# Varying a minibinder against a PRTase-CE domain protein

The target is a PRTase-CE domain-containing protein from Alphaproteobacteria.

Target sequence, possibly a single domain: MTIPHVFPDEANVLEACGRLVDFGAWEQTKIDPEGWLANFSEAERGYALILLSRFTFLADHLVDQLFRSAFQNLSNFLADDLETFADASARWREFCGRALITIVQGEDPNPSDSGWLFARKARQAIGIDQNQLFEPREVIERLANGFSGPVVFVDDFVGSGEQFLKTWRRSYSHASGSTSFERLETTPHAAATRATFYYCNAMTTEYGRRRISRHVPQLRISAGNVIPERYSLADPHSLLWPDSIRAEGIAFVERVGRRLGYDQDNGGELDWRGFHKLGLALAFQHSVPDANLPLFFTDNSGWTPLVRRL

Starting binder, 70 residues: MKWEEVTEKAFIRYFEKYGHDPRPGLYEFHEAFADVLEEFPGLNPDDEEEVQRFLDRFDERAEEVVEEYR

The site combines helices, strands and loops. Binder helix 1 lies along target F23, H61, L62 and L66, while helix 2 runs from target Y231 past T56 to R19. Nothing here is measured in a lab: both the structures and the effects of mutations are computed predictions.

Each step mutates the current lead, the best design so far, and only improvements are carried forward.

## Helix 1 beside target H61 and L62

Step 1 makes E8W. The way I see it, this is a predicted loss for binding. Binder E8 rests against target H61 and hydrogen-bonds to it. The tryptophan variant cannot be placed reliably on the target, so I can only infer that a bulky ring is a poor substitute for that polar contact.

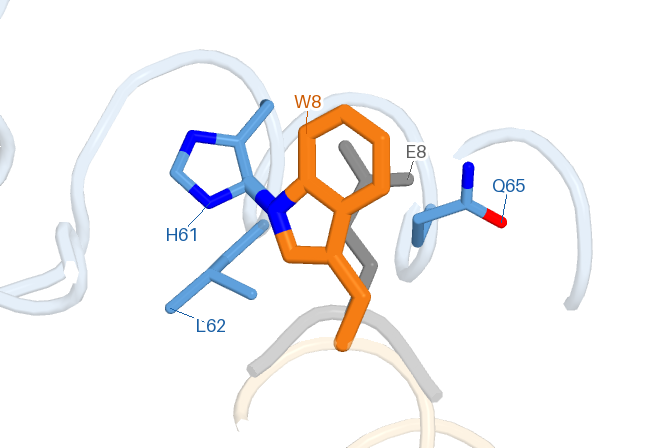
E8W beside target H61, L62 and Q65, with the old side chain gray, the new one orange and target residues blue. Only one of the repeated predictions is pictured each time, with dashes for its possible hydrogen bonds; only those that persist from model to model count as bonds in the text.

Step 2 tries F11I. Carrying it, the binder is predicted to bind less well than the current lead. Binder F11 nestles among target L58, L62, Q65 and L66, whereas the mutant has no dependable modelled position. Isoleucine is also hydrophobic, but its shorter, branched side chain probably cannot span this patch.

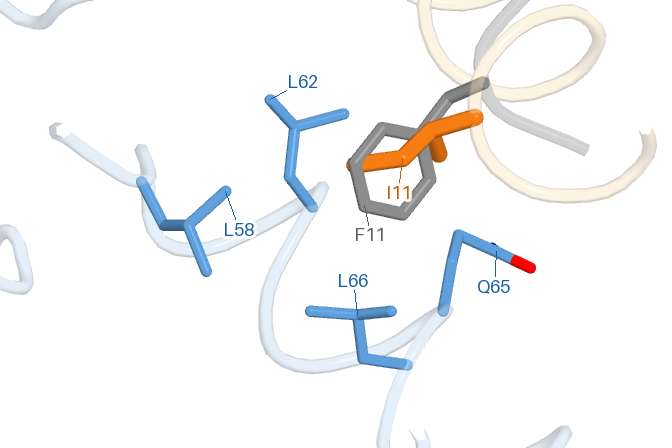
F11I with target L58, L62, Q65 and L66.

Step 3 makes E8P. The prediction places it below the current lead. Again the binding arrangement is uncertain. Proline cannot reproduce the glutamate's hydrogen bond to target H61, and it may also distort helix 1. The starting design remains the current lead.

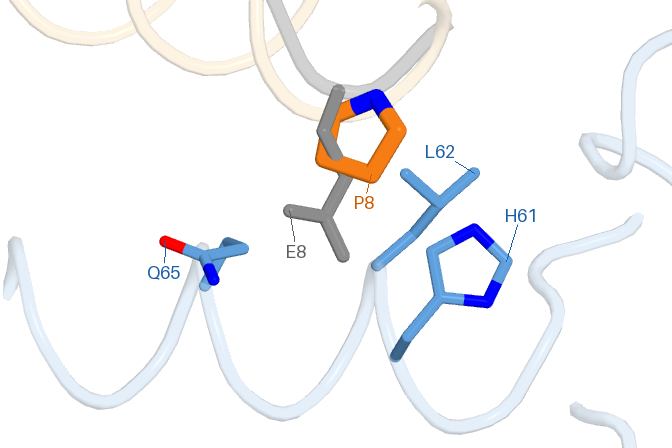
E8P with target H61, L62 and Q65.

## Helix 2 and the surface around target F23

Step 4 combines Y27Q+H30I. I read the prediction as a non-event for binding. Binder Y27 touches target R54, Y231 and L240; glutamine keeps only R54, adding a hydrogen bond to its backbone. Binder I30 retains target L20 but gives up the histidine's contact with W26 and its bond to the F55 backbone.

Elsewhere, binder T7 and E28 lose some packing, while binder E38 gains a salt bridge to target R19. Gains and losses may cancel, and the pair is set aside.

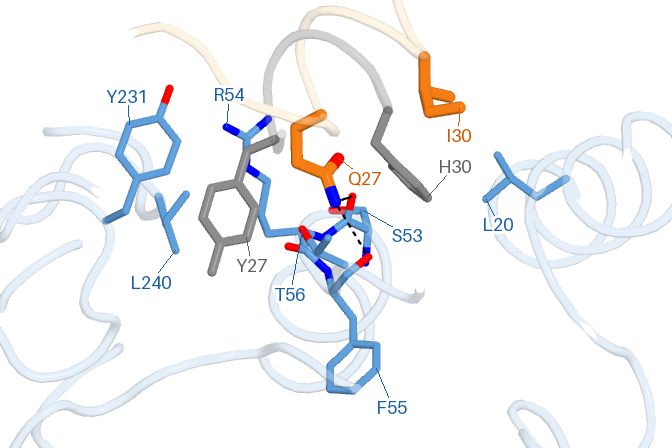
Y27Q+H30I with target L20, R54, F55, Y231 and L240.

Step 5 makes P22R+L37Q. With this pair, predicted binding is about unchanged. Binder position 22, in the loop, has no lasting target contact either way. Binder Q37 lies against target R19 and F23 as leucine does, and bonds to the R19 backbone, so glutamine's methylene groups may supply enough packing. Binder E38 also pairs with target R19, and binder F54 reaches target F23, without net benefit.

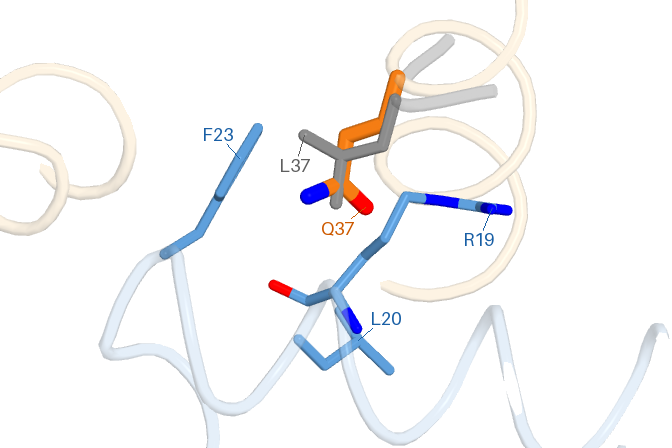
L37Q with target R19, L20 and F23.

Step 6 tries Y27F. Modelling against the target places it above the current lead. The ring keeps target R54, Y231 and L240, and its backbone now hydrogen-bonds to target T56. Binder R23, H30 and A34 gain contacts with target Y231, F57 and A16, respectively. Binder F33 loses target L20, and binder L37 loses its backbone bond to target R19.

The tyrosine hydroxyl has no evident partner on the target, so removing it may let helix 2 settle more comfortably. Y27F is carried forward.

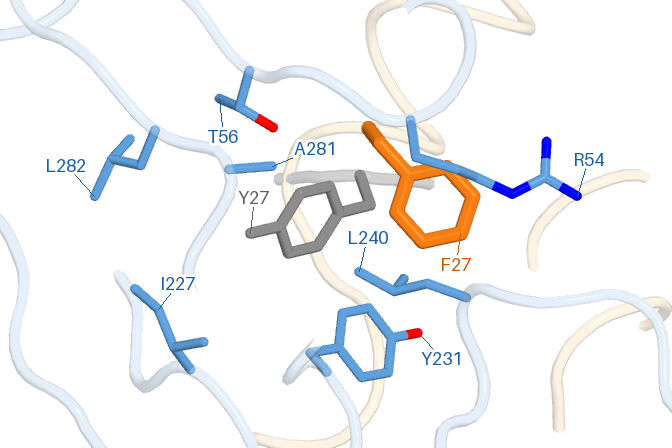
Y27F with target R54, T56, Y231 and L240.

Step 7 makes W3K, near the start of helix 1. As I see it, this is a large predicted gain for binding. Binder W3 touches only target F23. Lysine keeps that contact and adds a salt bridge to target D22, probably because its hydrocarbon stem can lie against the ring while its charged tip reaches the acid.

Binder V6 also meets target F23, and binder H30 bonds to target W26, although the contacts that binder R23 and H30 gained in step 6 disappear. W3K joins Y27F in the current lead.

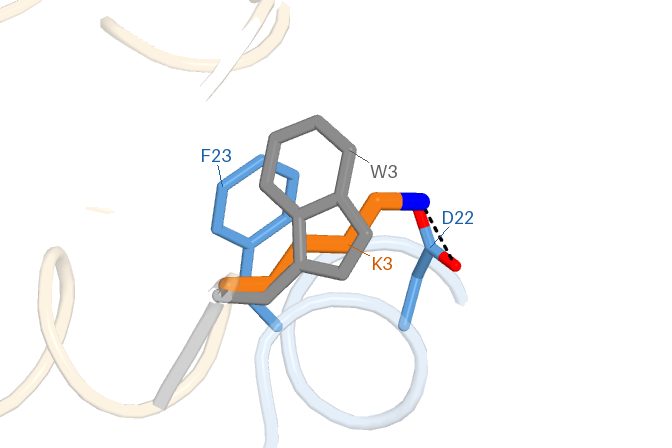
W3K with target D22 and F23.

## The binder's loops and neighboring helices

Step 8 tries H20T. Carrying it, the binder is expected to bind about as well as the current lead. Binder H20 hydrogen-bonds to target N73 and the backbone of A223, while threonine makes no persistent contact. Those bonds may be worth little more than the bonds to water that would replace them.

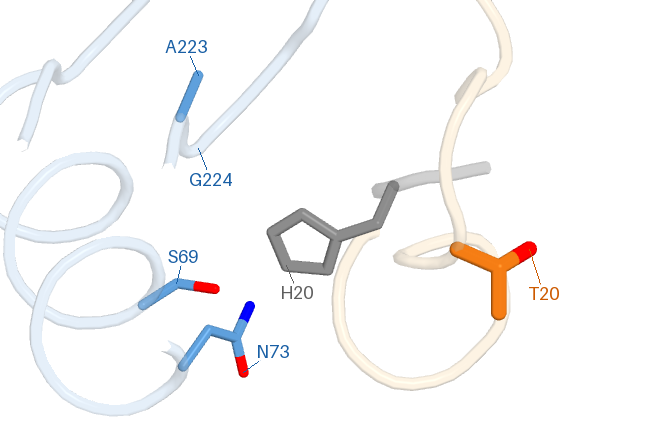
H20T with target S69, N73, A223 and G224.

Step 9 combines D21P+L43Q. The computed ranking puts the pair below the current lead. Binder position 21 trades a salt bridge to target R209 for packing against V226. Binder Q43 still touches target F23, but brings a polar amide to the ring. The lost charge, a stiffer loop or poorer hydrophobic packing could each be responsible.

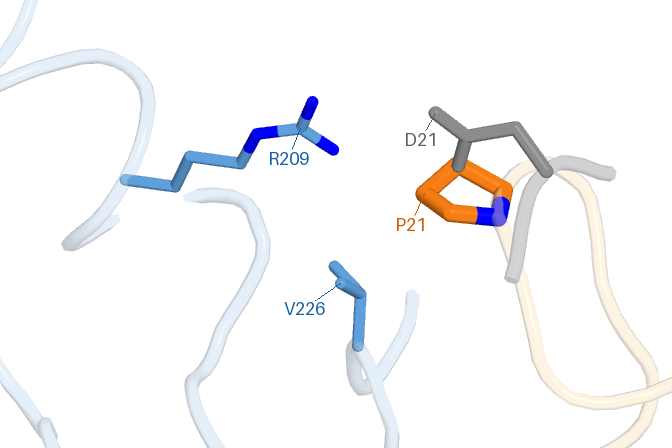
D21P with target R209 and V226.

Step 10 makes E8D+H20F. To my eye, the prediction shows no real change in binding. Binder D8 preserves both the packing and the hydrogen bond with target H61, which binder T7 now touches too. Binder F20 loses the histidine's bonds, as threonine does. Set beside steps 1 and 3, this suggests that either acid can serve at position 8. The current lead stays as it is.

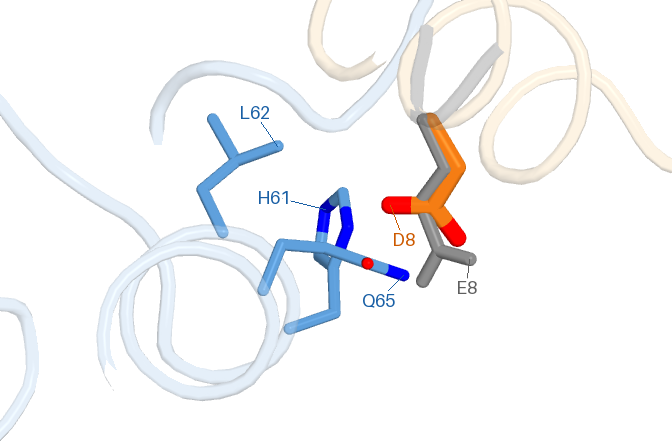
E8D with target H61, L62 and Q65.

Step 11 combines E4D+L37M. With these mutations, the binder is severely impaired in predicted binding. Binder E4 leans on target H61, whereas the shorter aspartate only grazes F23, G24 and H61. Binder M37 keeps the leucine's contacts with target R19 and F23, but binder A34 loses target L20. These small shifts do not explain so large a drop, and neither mutation can be blamed alone.

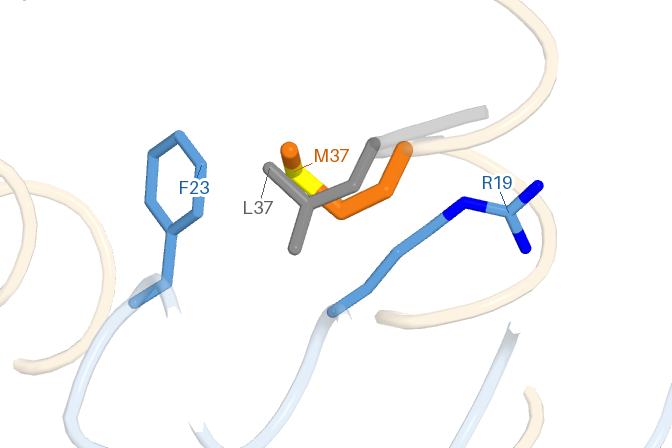
L37M with target R19 and F23.

## Around target N225, Y231 and T56

Step 12 tries E28V. The prediction places it level with the current lead. Binder E28 touches and hydrogen-bonds to target Y231, and valine does neither. The backbone of binder R23 picks up a bond to that same tyrosine, which may compensate.

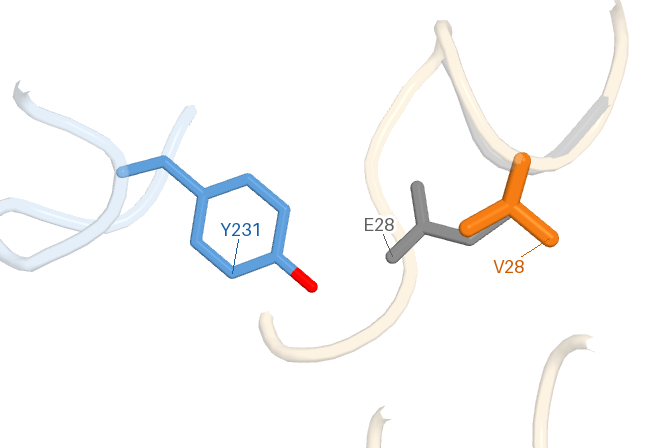
E28V with target Y231.

Step 13 makes R23L. My reading is that it is a non-event for predicted binding. Binder position 23 exchanges packing against target N225 for a backbone hydrogen bond to target Y231. That bond also appears with arginine in other variants, so leucine seems to offer nothing special.

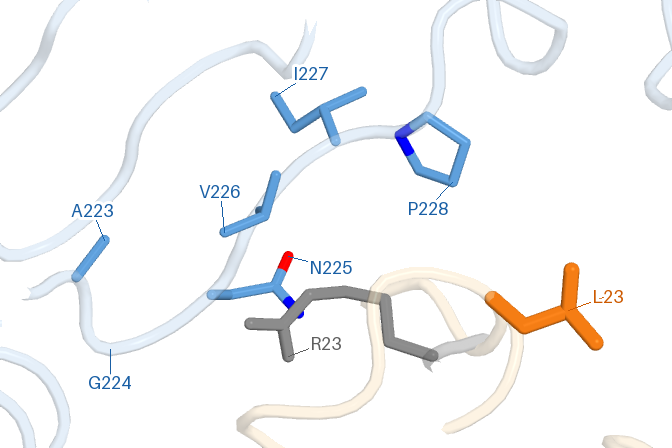
R23L with target G224, N225, V226 and I227.

Step 14 combines F15L+P24Y. Carrying both, the binder is improved in predicted binding over the current lead. Binder L15 keeps target L66 but gives up the phenylalanine's contact with N225. Binder P24 only brushes target N225 and Y231, while Y24 bonds to N225 through its backbone. The backbone of binder G19 also bonds to target N225, and binder H20 gains packing and a hydrogen bond with target S69.

A smaller residue at 15 may make room for the loop, and replacing proline frees a backbone NH. Neither mutation is tested alone, so the credit belongs to the pair, and both are carried forward.

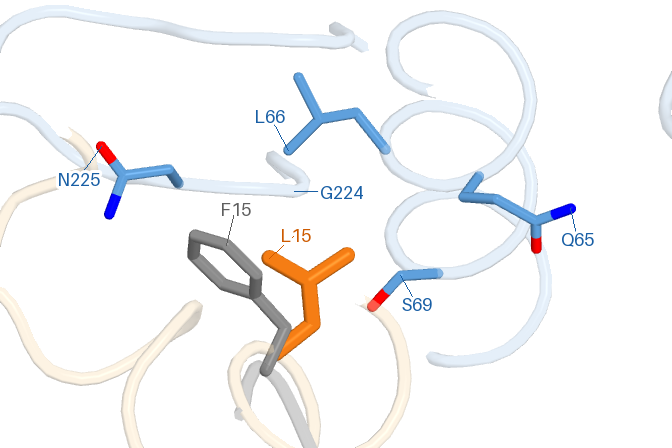
F15L with target Q65, L66, S69 and N225.

Step 15 tries D21A. Modelling ranks it alongside the current lead. In this design, binder D21 no longer pairs with target R209 and, like alanine, only skims target V226, so there is apparently little to lose. New contacts from binder E8 to target Q65 and from binder P22 to target E206 bring no clear advantage.

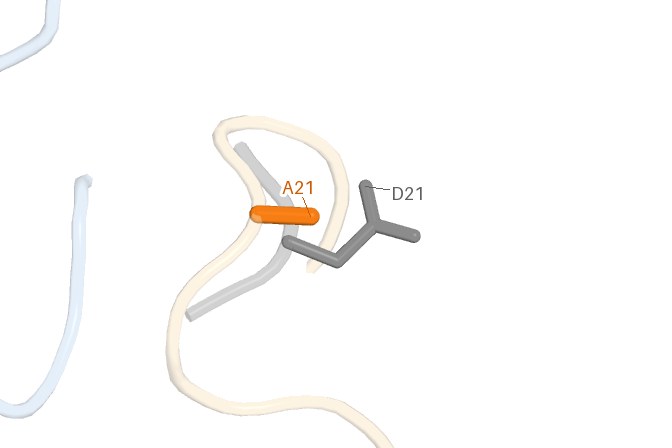
D21A, with no target residue near enough to be drawn.

Step 16 makes H30L. The way I see it, predicted binding is essentially unaffected. Leucine keeps target L20 and T56 but loses the histidine's contact with W26 and its hydrogen bonds to W26 and the F57 backbone. Binder F11 and L26 also lose some packing, while binder E8 gains contact with target Q65. The contacts do not explain why these losses cost so little. H30L is not kept.

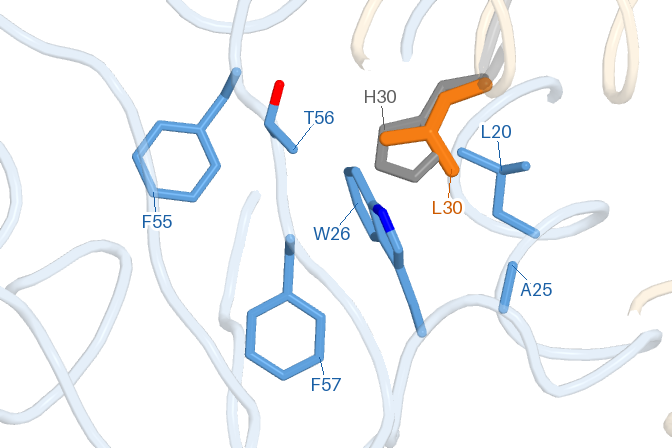
H30L with target L20, W26, T56 and F57.

## The whole interface

The best design of the series carries W3K+F15L+P24Y+Y27F and ranks far above the start in predicted binding, with a confidently modelled interface.

Final sequence: MKKEEVTEKAFIRYLEKYGHDPRYGLFEFHEAFADVLEEFPGLNPDDEEEVQRFLDRFDERAEEVVEEYR

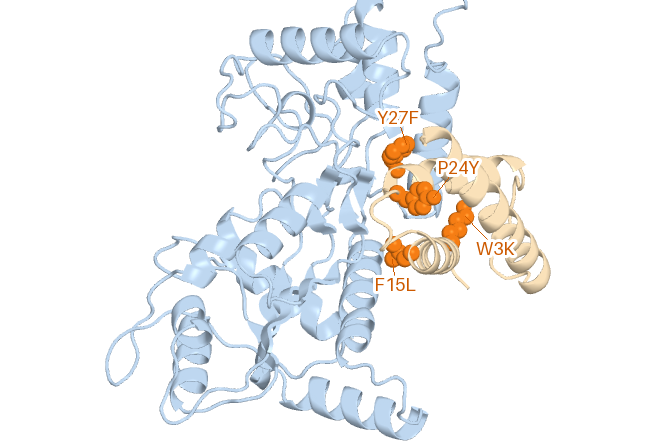
The final complex, with the target pale blue, the binder pale orange and the side chains that differ from the start as orange spheres.

The predictions favor a hydrophobic center with well-placed polar contacts around it. On helix 1, they favor lysine at 3 for target D22 and F23, an acid at 8 for target H61, and phenylalanine at 11 for target L58, L62 and L66. On helix 2, they prefer phenylalanine to tyrosine at 27, beside target R54, Y231 and L240. They also favor binder L15 together with Y24, a combination in which the loop backbone bonds to target N225.

Binder positions 20, 23, 28 and 30 accept the substitutions tried, even when hydrogen bonds are lost, so a visible contact need not be an important one. The predictions argue against tryptophan or proline at 8, isoleucine at 11, and the pairs D21P+L43Q and especially E4D+L37M, conservative as that last pair looks.